The target was the 14-3-3 protein of Trichomonas vaginalis.

Target sequence: MFDERTTFIYLLNLCFVNPLDVPRVGEEEENVEMMKRVIQANPQLSEPERNLLSCLYKSIINRRREVLRDFDKKFVDEIVDYPNRVQRLDEFREKLVSEIDEHCEDLCKLIETELLPVANNPETRVFYEKMEADYYRYMAENHTGDEKAAIIEKAGSHYETALAISNSELSQASTTALGLTLNYSVFLYEMMDRHQEAIDLAAKSVQETIDLLDTLSDKTYNEATKIIYLLKDNVKNWKERLNL

Starting minibinder sequence: SLTKEEKRKEAIKTFNERLKIKKDNNKGKNIEEEIEIILEDFKKFLAKRKGMSEEEIEEVIEKIKKELK

Backbone model:
Amino acid sequence: MFDERTTFIYLLNLCFVNPLDVPRVGEEEENVEMMKRVIQANPQLSEPERNLLSCLYKSIINRRREVLRDFDKKFVDEIVDYPNRVQRLDEFREKLVSEIDEHCEDLCKLIETELLPVANNPETRVFYEKMEADYYRYMAENHTGDEKAAIIEKAGSHYETALAISNSELSQASTTALGLTLNYSVFLYEMMDRHQEAIDLAAKSVQETIDLLDTLSDKTYNEATKIIYLLKDNVKNWKERLNL
Amino acid sequence: SLTKEEKRKEAIKTFNERLKIKKDNNKGKNIEEEIEIILEDFKKFLAKRKGMSEEEIEEVIEKIKKELK
């Protein structure tokens, strides 16, 4: 008896062992379809399966976000030098933004309709709420005005839900709680302009985790110290930028 | 990573510098119509990509026009 679910998980993992610099035509759509069939067969994803979902959508989104990162600078140059090109550049940017928005909305809908309803432990619920918040944050990057504000509110709502569960149910030195704190502090700093709060939250998390280091397994210790380094680096960079 | 206000200022500075160079390189030519097109495109950029209000944009454009003469 063959098991299609296990086969699709295996194929998805092969796609990430030796990724091509440029995806094959239709590869992204095939991988999303395989992942959706994995979920359809059993939506109670294991930790490796949740990480696979995360890696899949992160790969799709980051490919487009990297192109957009420098786009506004190049666009200003083109406005002056080549006004007849401006419309095509704007159309290209709008296409990339639309693709990002579509994939982010697709993932958030999948989480809400298929994954959260059967997430039966607090760590899994935090993982999914954080994931929704993160992908709303990625959408917000490419919008302005009232649209951006509405997307930021959605991201904030999901972060706050994740924080409430994490604070009451998880060790604050756990990888899940630390990862949530890392991304939420970035959200506070970059999207909400609540700079001092972001610094205070990150620094507090570092200190509390250090106080708990001797209680962690070797695996959790290694993961926690990696996230602590990122939190410390953010605090240092944010303080330097604010001249503190 | 730059703040929203810092990104706005950088974009405006870059545009000013590039527009001045373009005008200087085209002295003796009538490019005033092309400059108006460029200014209108920059207004759209400021509104759509930098989220600036019409009032903020008009202040920026008036300052750019004064510096261009």

All structures and effects on binding described here were predicted by a model, not measured in a laboratory.

The first mutant, S1Y+F15Y, was far less likely to bind than the starting design, by the model. Binder Ser1 had hydrogen-bonded to target Arg241, while Phe15, in the binder's first helix, had rested on target Val76 and Val80. The mutant could not be placed reliably. A hydroxyl may have been unwelcome against the valines, but either change could have been responsible.

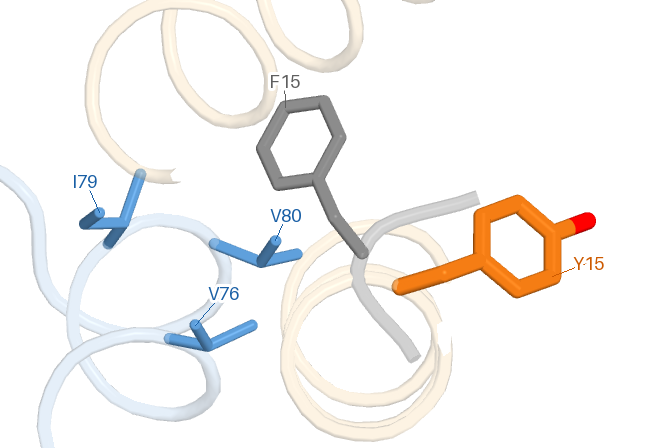
F15Y overlaid on the starting pose near target Val76, Ile79 and Val80, with the old side chain gray, the new one orange and target residues blue. Only one of the repeated predictions is pictured each time, with dashes for its possible hydrogen bonds; some don't hold up in repeat predictions, and the text doesn't count them.

F45M, in the second helix, sharply lowered the predicted likelihood of binding. Binder Phe45 had lain against target Asp72, Phe75, Val76 and Ile79, and with methionine no dependable complex emerged. Since methionine is also hydrophobic, the ring's breadth and rigidity probably mattered.

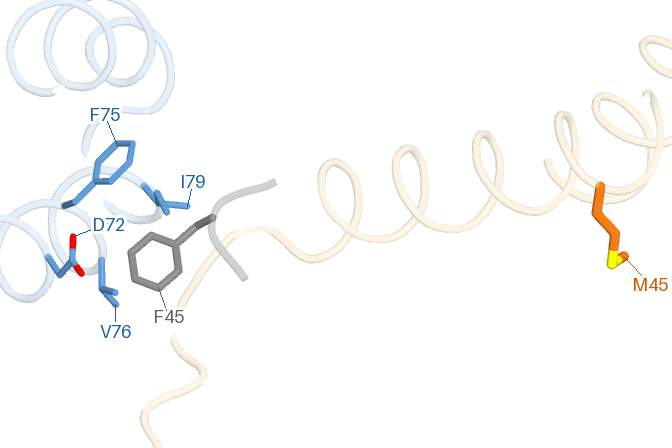
F45M overlaid on the starting pose beside target Asp72, Phe75, Val76 and Ile79.

The model rated L2P+R49W more likely to bind. Binder position 2 only grazed target Arg241 with either residue. Binder Arg49 had formed salt bridges with target Asp72 and Asp90, but sat near the like charge of Arg93. Tryptophan hydrogen-bonded to Asp90 and packed against target Arg93, Glu94 and Val97. Exchanging repulsion for packing plausibly explained the gain, although R49W was not tested alone. This mutant became the current lead.

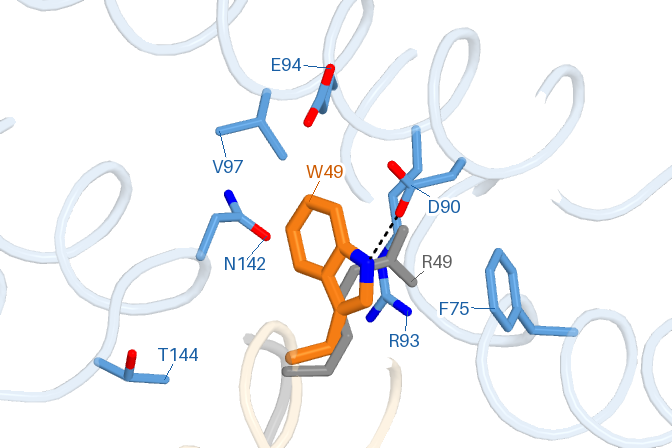
R49W among target Phe75, Asp90, Arg93, Glu94 and Val97.

Adding R18V+K22W made binding much less likely in the prediction. In the binder's first helix, Arg18 had paired with target Asp77 and Asp81, and Lys22 had hydrogen-bonded to the backbone of target Val80. The mutant had no trustworthy placement, perhaps because it removed positive charge facing an acidic stretch.

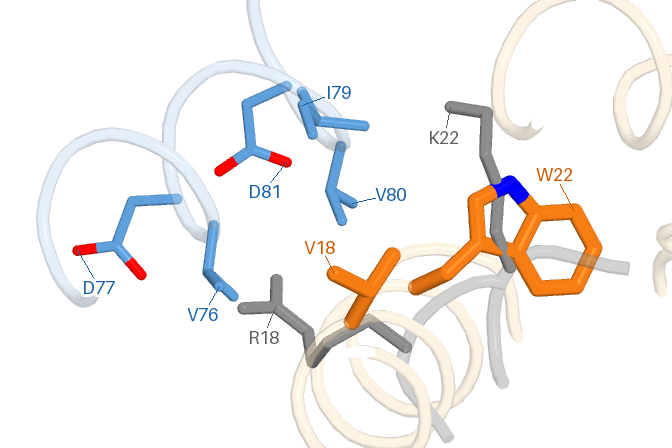
R18V+K22W near target Asp77, Val80 and Asp81.

S1R+F15Y came out of the model far less likely to bind than the current lead. Binder Ser1 had hydrogen-bonded to target Glu190 and Arg241, and binder Phe15 had covered target Val76, Ile79 and Val80. No reliable complex remained. The recurrence of F15Y cast suspicion on the tyrosine, though position 1 had changed on both occasions.

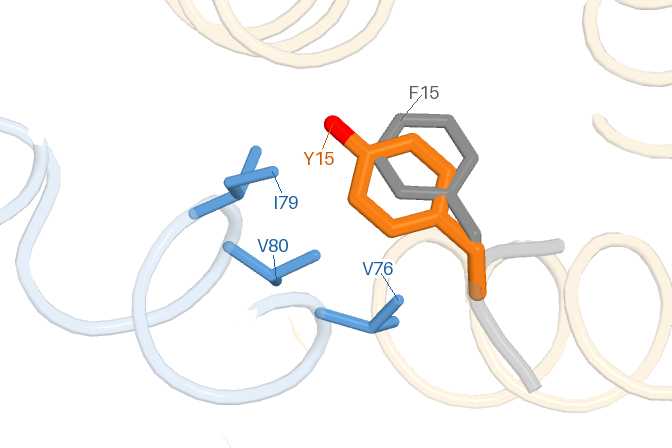
F15Y superposed on the current lead's pose at target Val76, Ile79 and Val80.

With S1G+K4F, the modelled chance of binding rose. Binder Gly1 reached target Glu190 and Arg241 through backbone hydrogen bonds, so serine's side chain appeared dispensable. Binder Lys4 had lacked a steady partner, whereas phenylalanine lay against target Thr144 and Lys148, whose hydrocarbon portions can support a ring. Binder Thr3 also gained contact with target Tyr189. Both changes entered the current lead, their separate contributions unknown.

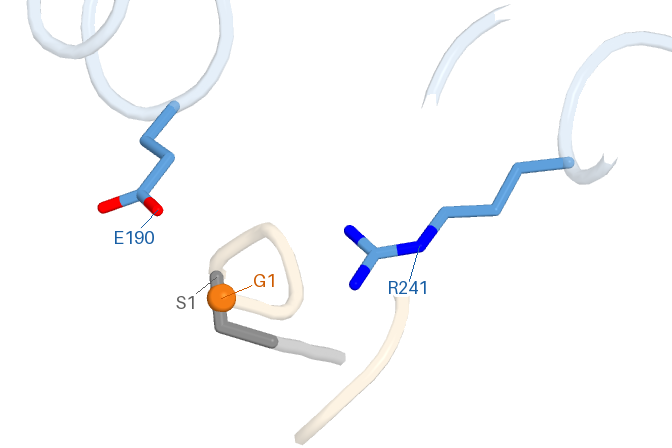
S1G beside target Glu190 and Arg241.

E6R+F15L left the design much less likely to bind, according to the model. Binder Glu6 had brushed target Arg241, and arginine put a like charge there. Binder Leu15 touched target Val76 and Ile79 instead of Val76 and Val80. The binder's N-terminus also left target Tyr189, Glu190 and Arg241 for Asp193 and His195. Repulsion may have displaced it, and losing the ring may have added to the cost.

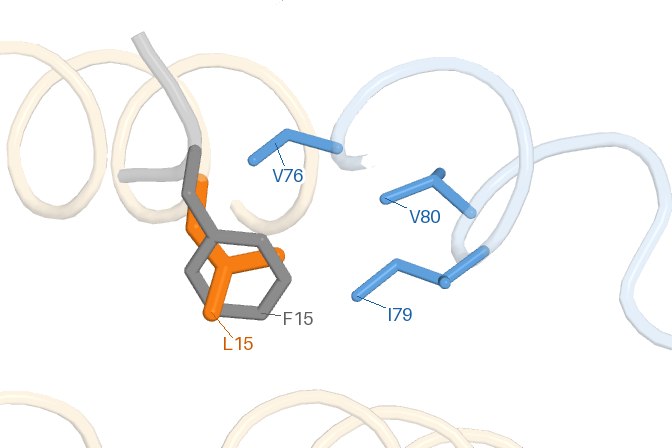
F15L against target Val76, Ile79 and Val80.

For P2Y+W49Y, the predicted likelihood of binding fell steeply. Binder Tyr2 leaned on target Arg241, which proline had only skimmed. Binder Tyr49 preserved contact with target Phe75 and Arg93 and the hydrogen bond to Asp90, but missed Glu94 and Val97. Binder Lys48 also stopped packing against Asp90. Tryptophan's larger surface therefore seemed valuable, although P2Y could have contributed.

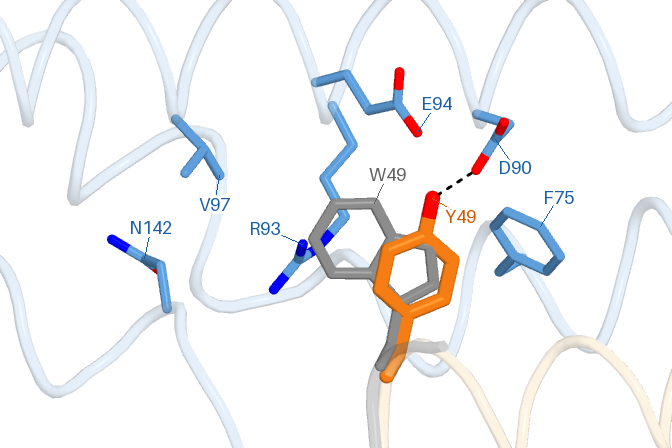
W49Y with target Phe75, Asp90, Arg93, Glu94 and Val97.

The model judged K22V+F45Y far less likely to bind and could not settle on a placement. Valine's side chain could not reproduce the hydrogen bond from binder Lys22 to the backbone of target Val80, and tyrosine added a hydroxyl where binder Phe45 had met target Asp72 and Phe75. Either might have caused the loss.

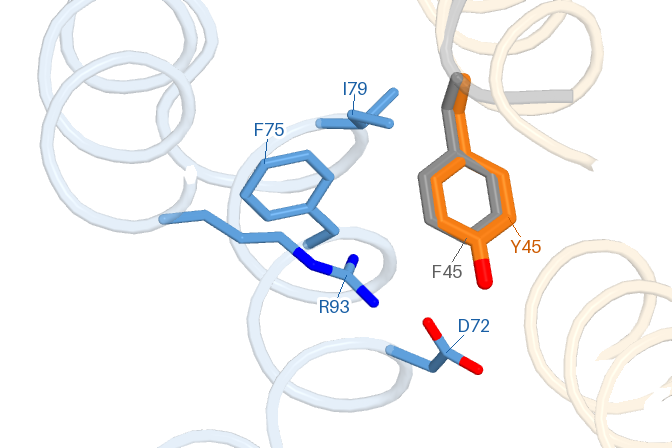
F45Y overlaid on the current lead's pose near target Asp72, Phe75, Ile79 and Arg93.

E6D+G51S was also much less likely to bind, by the model. Locally, both changes looked helpful: faint contacts became a salt bridge from binder Asp6 to target Arg241 and packing of binder Ser51, in a loop, against target Thr144. Elsewhere the binder gained contacts with target Ile79 and Val86, but its Phe4 lost target Lys148 and its Trp49 lost target Phe75 and Val97. Those losses may have dominated, though the contacts did not clearly explain so large a drop.

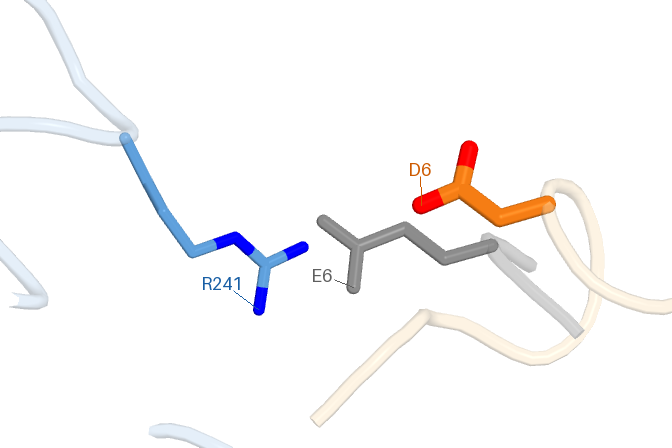
E6D next to target Arg241.

K7R+R18V greatly reduced the computed chance of binding. Binder position 7 lost its marginal contact with target Asp72. The binder adopted a different pose, with its Val18 against target Lys226 and Tyr229 in place of arginine's salt bridges to Asp77 and Asp81. Together with R18V+K22W, this suggested that a positive charge here helped to position the first helix.

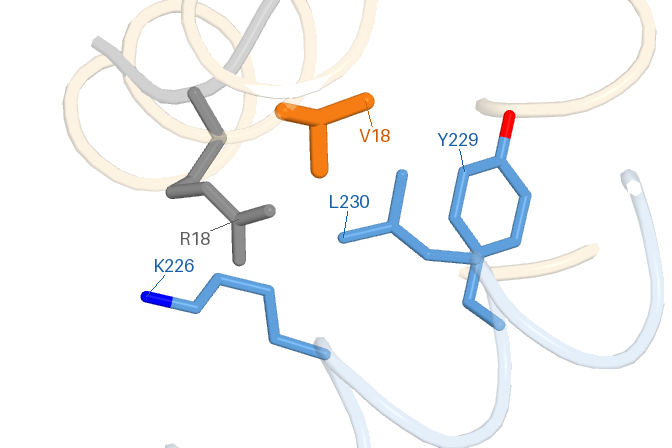
R18V near target Lys226, Tyr229 and Leu230, with the earlier binder laid onto the new pose.

D41E, in the second helix, was predicted to be more likely to bind. Binder Asp41 had touched target Ile79, while glutamate reached Pro83 and Val86 as well. Nearby, binder Ile37 and Ile38 gained contact with target Pro83, and binder Phe42 with target Ile79. Because the charge was unchanged, the extra methylene probably improved the fit to this nonpolar patch. The change was carried into the current lead.

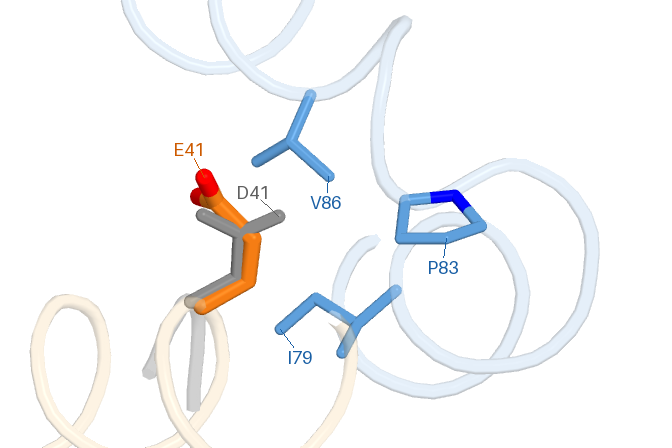
D41E against target Ile79, Pro83 and Val86.

Binding became far less likely in the model with F15W+G51A, and no credible complex was found. Binder Phe15 had sat on target Val76 and Val80, while binder Gly51 had scarcely reached target Thr144. Tryptophan may have fitted the valines poorly, or the loop may have needed glycine's flexibility.

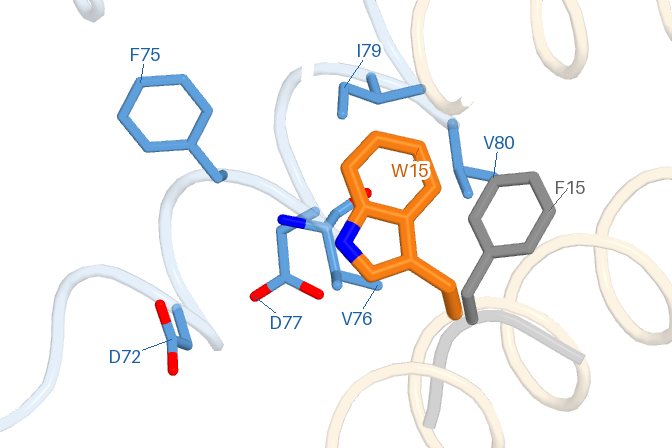
F15W superposed on the current lead's pose among target Phe75, Val76, Ile79 and Val80.

R18K was about as likely to bind as the current lead, by the model. Lysine kept the salt bridges to target Asp77 and Asp81 and the contact with Val80, packing against Asp77 instead of Val76. Charge on a long side chain thus seemed to matter more than arginine's particular shape. The current lead retained Arg18.

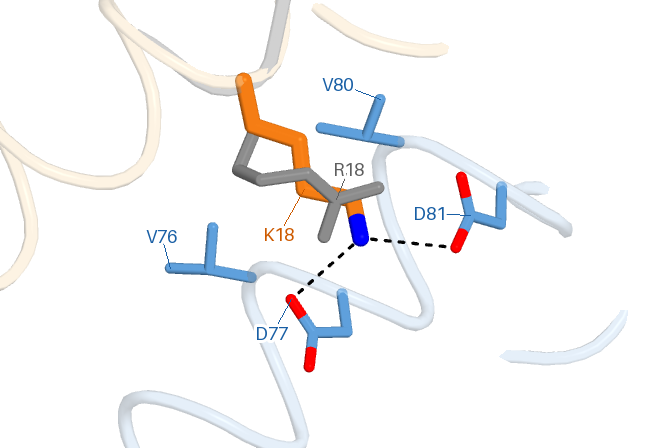
R18K with target Val76, Asp77, Val80 and Asp81.

E41Q left the predicted likelihood of binding essentially unchanged. Glutamine covered the same target residues, Ile79, Pro83 and Val86, and added a hydrogen bond to the Pro83 backbone without evident benefit. This supported the inference that length counted for more than charge here. Binder Glu41 stayed.

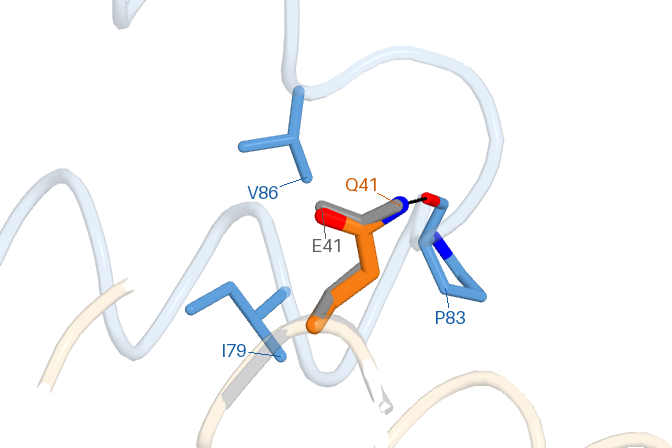
E41Q beside target Ile79, Pro83 and Val86.

The model found F15W+K50R much less likely to bind. Binder Lys50 had formed a salt bridge with target Asp72 while lying near Arg93, and arginine conserved its charge. Tryptophan, replacing binder Phe15 on target Val76 and Val80, was therefore the stronger suspect, but there was neither a reliable structure nor a single change to confirm it.

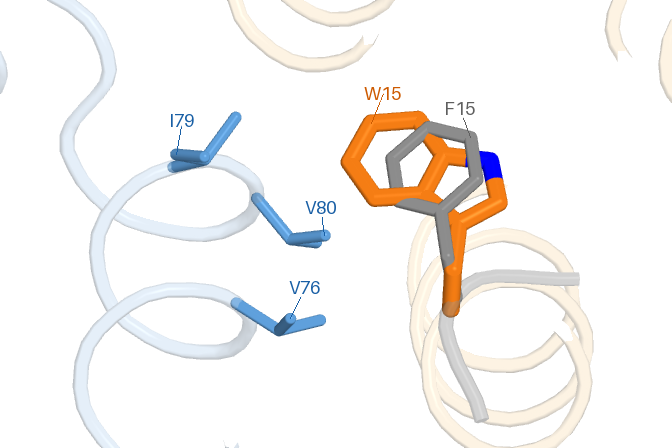
F15W near target Val76, Ile79 and Val80.

The best design overall carried S1G+L2P+K4F+D41E+R49W. By the model, it was far more likely to bind than the starting design, and its interface was predicted with confidence.

Final sequence: GPTFEEKRKEAIKTFNERLKIKKDNNKGKNIEEEIEIILEEFKKFLAKWKGMSEEEIEEVIEKIKKELK

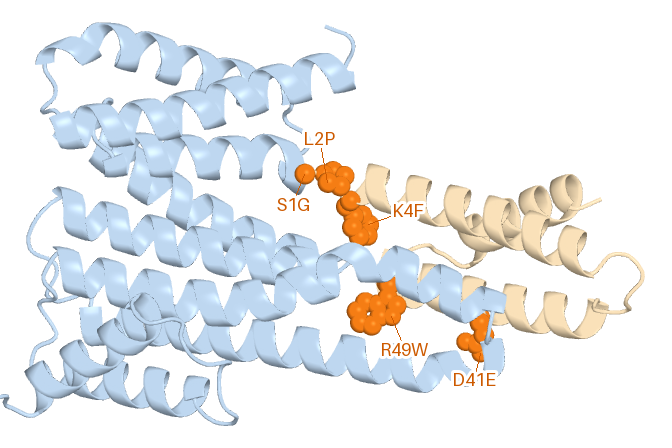
The final complex, with the target pale blue, the binder pale orange and side chains that differ from the start as orange spheres.

The predictions favored a binder that covered the target's nonpolar surface from Phe75 to Val86 and paired with the acidic residues around it. Phenylalanine suited binder positions 15 and 45, and a long, positive side chain, arginine or lysine, suited position 18 opposite target Asp77 and Asp81. Binder position 41 did best with the reach of glutamate or glutamine, and position 49 with tryptophan extending to target Glu94 and Val97. Binder lysines at 22, 48 and 50 supplied surrounding polar contacts, while Gly1, Thr3, Phe4 and Glu6 held the N-terminal end against target Thr144, Lys148, Tyr189, Glu190 and Arg241.

The predictions disfavored methionine at binder position 45 most directly. They also went against mutants that replaced binder Phe15, Lys22 or Gly51, removed the charge at 18, put tyrosine at 45 or 49, or placed arginine or aspartate at 6, although each of those warnings rested on paired changes.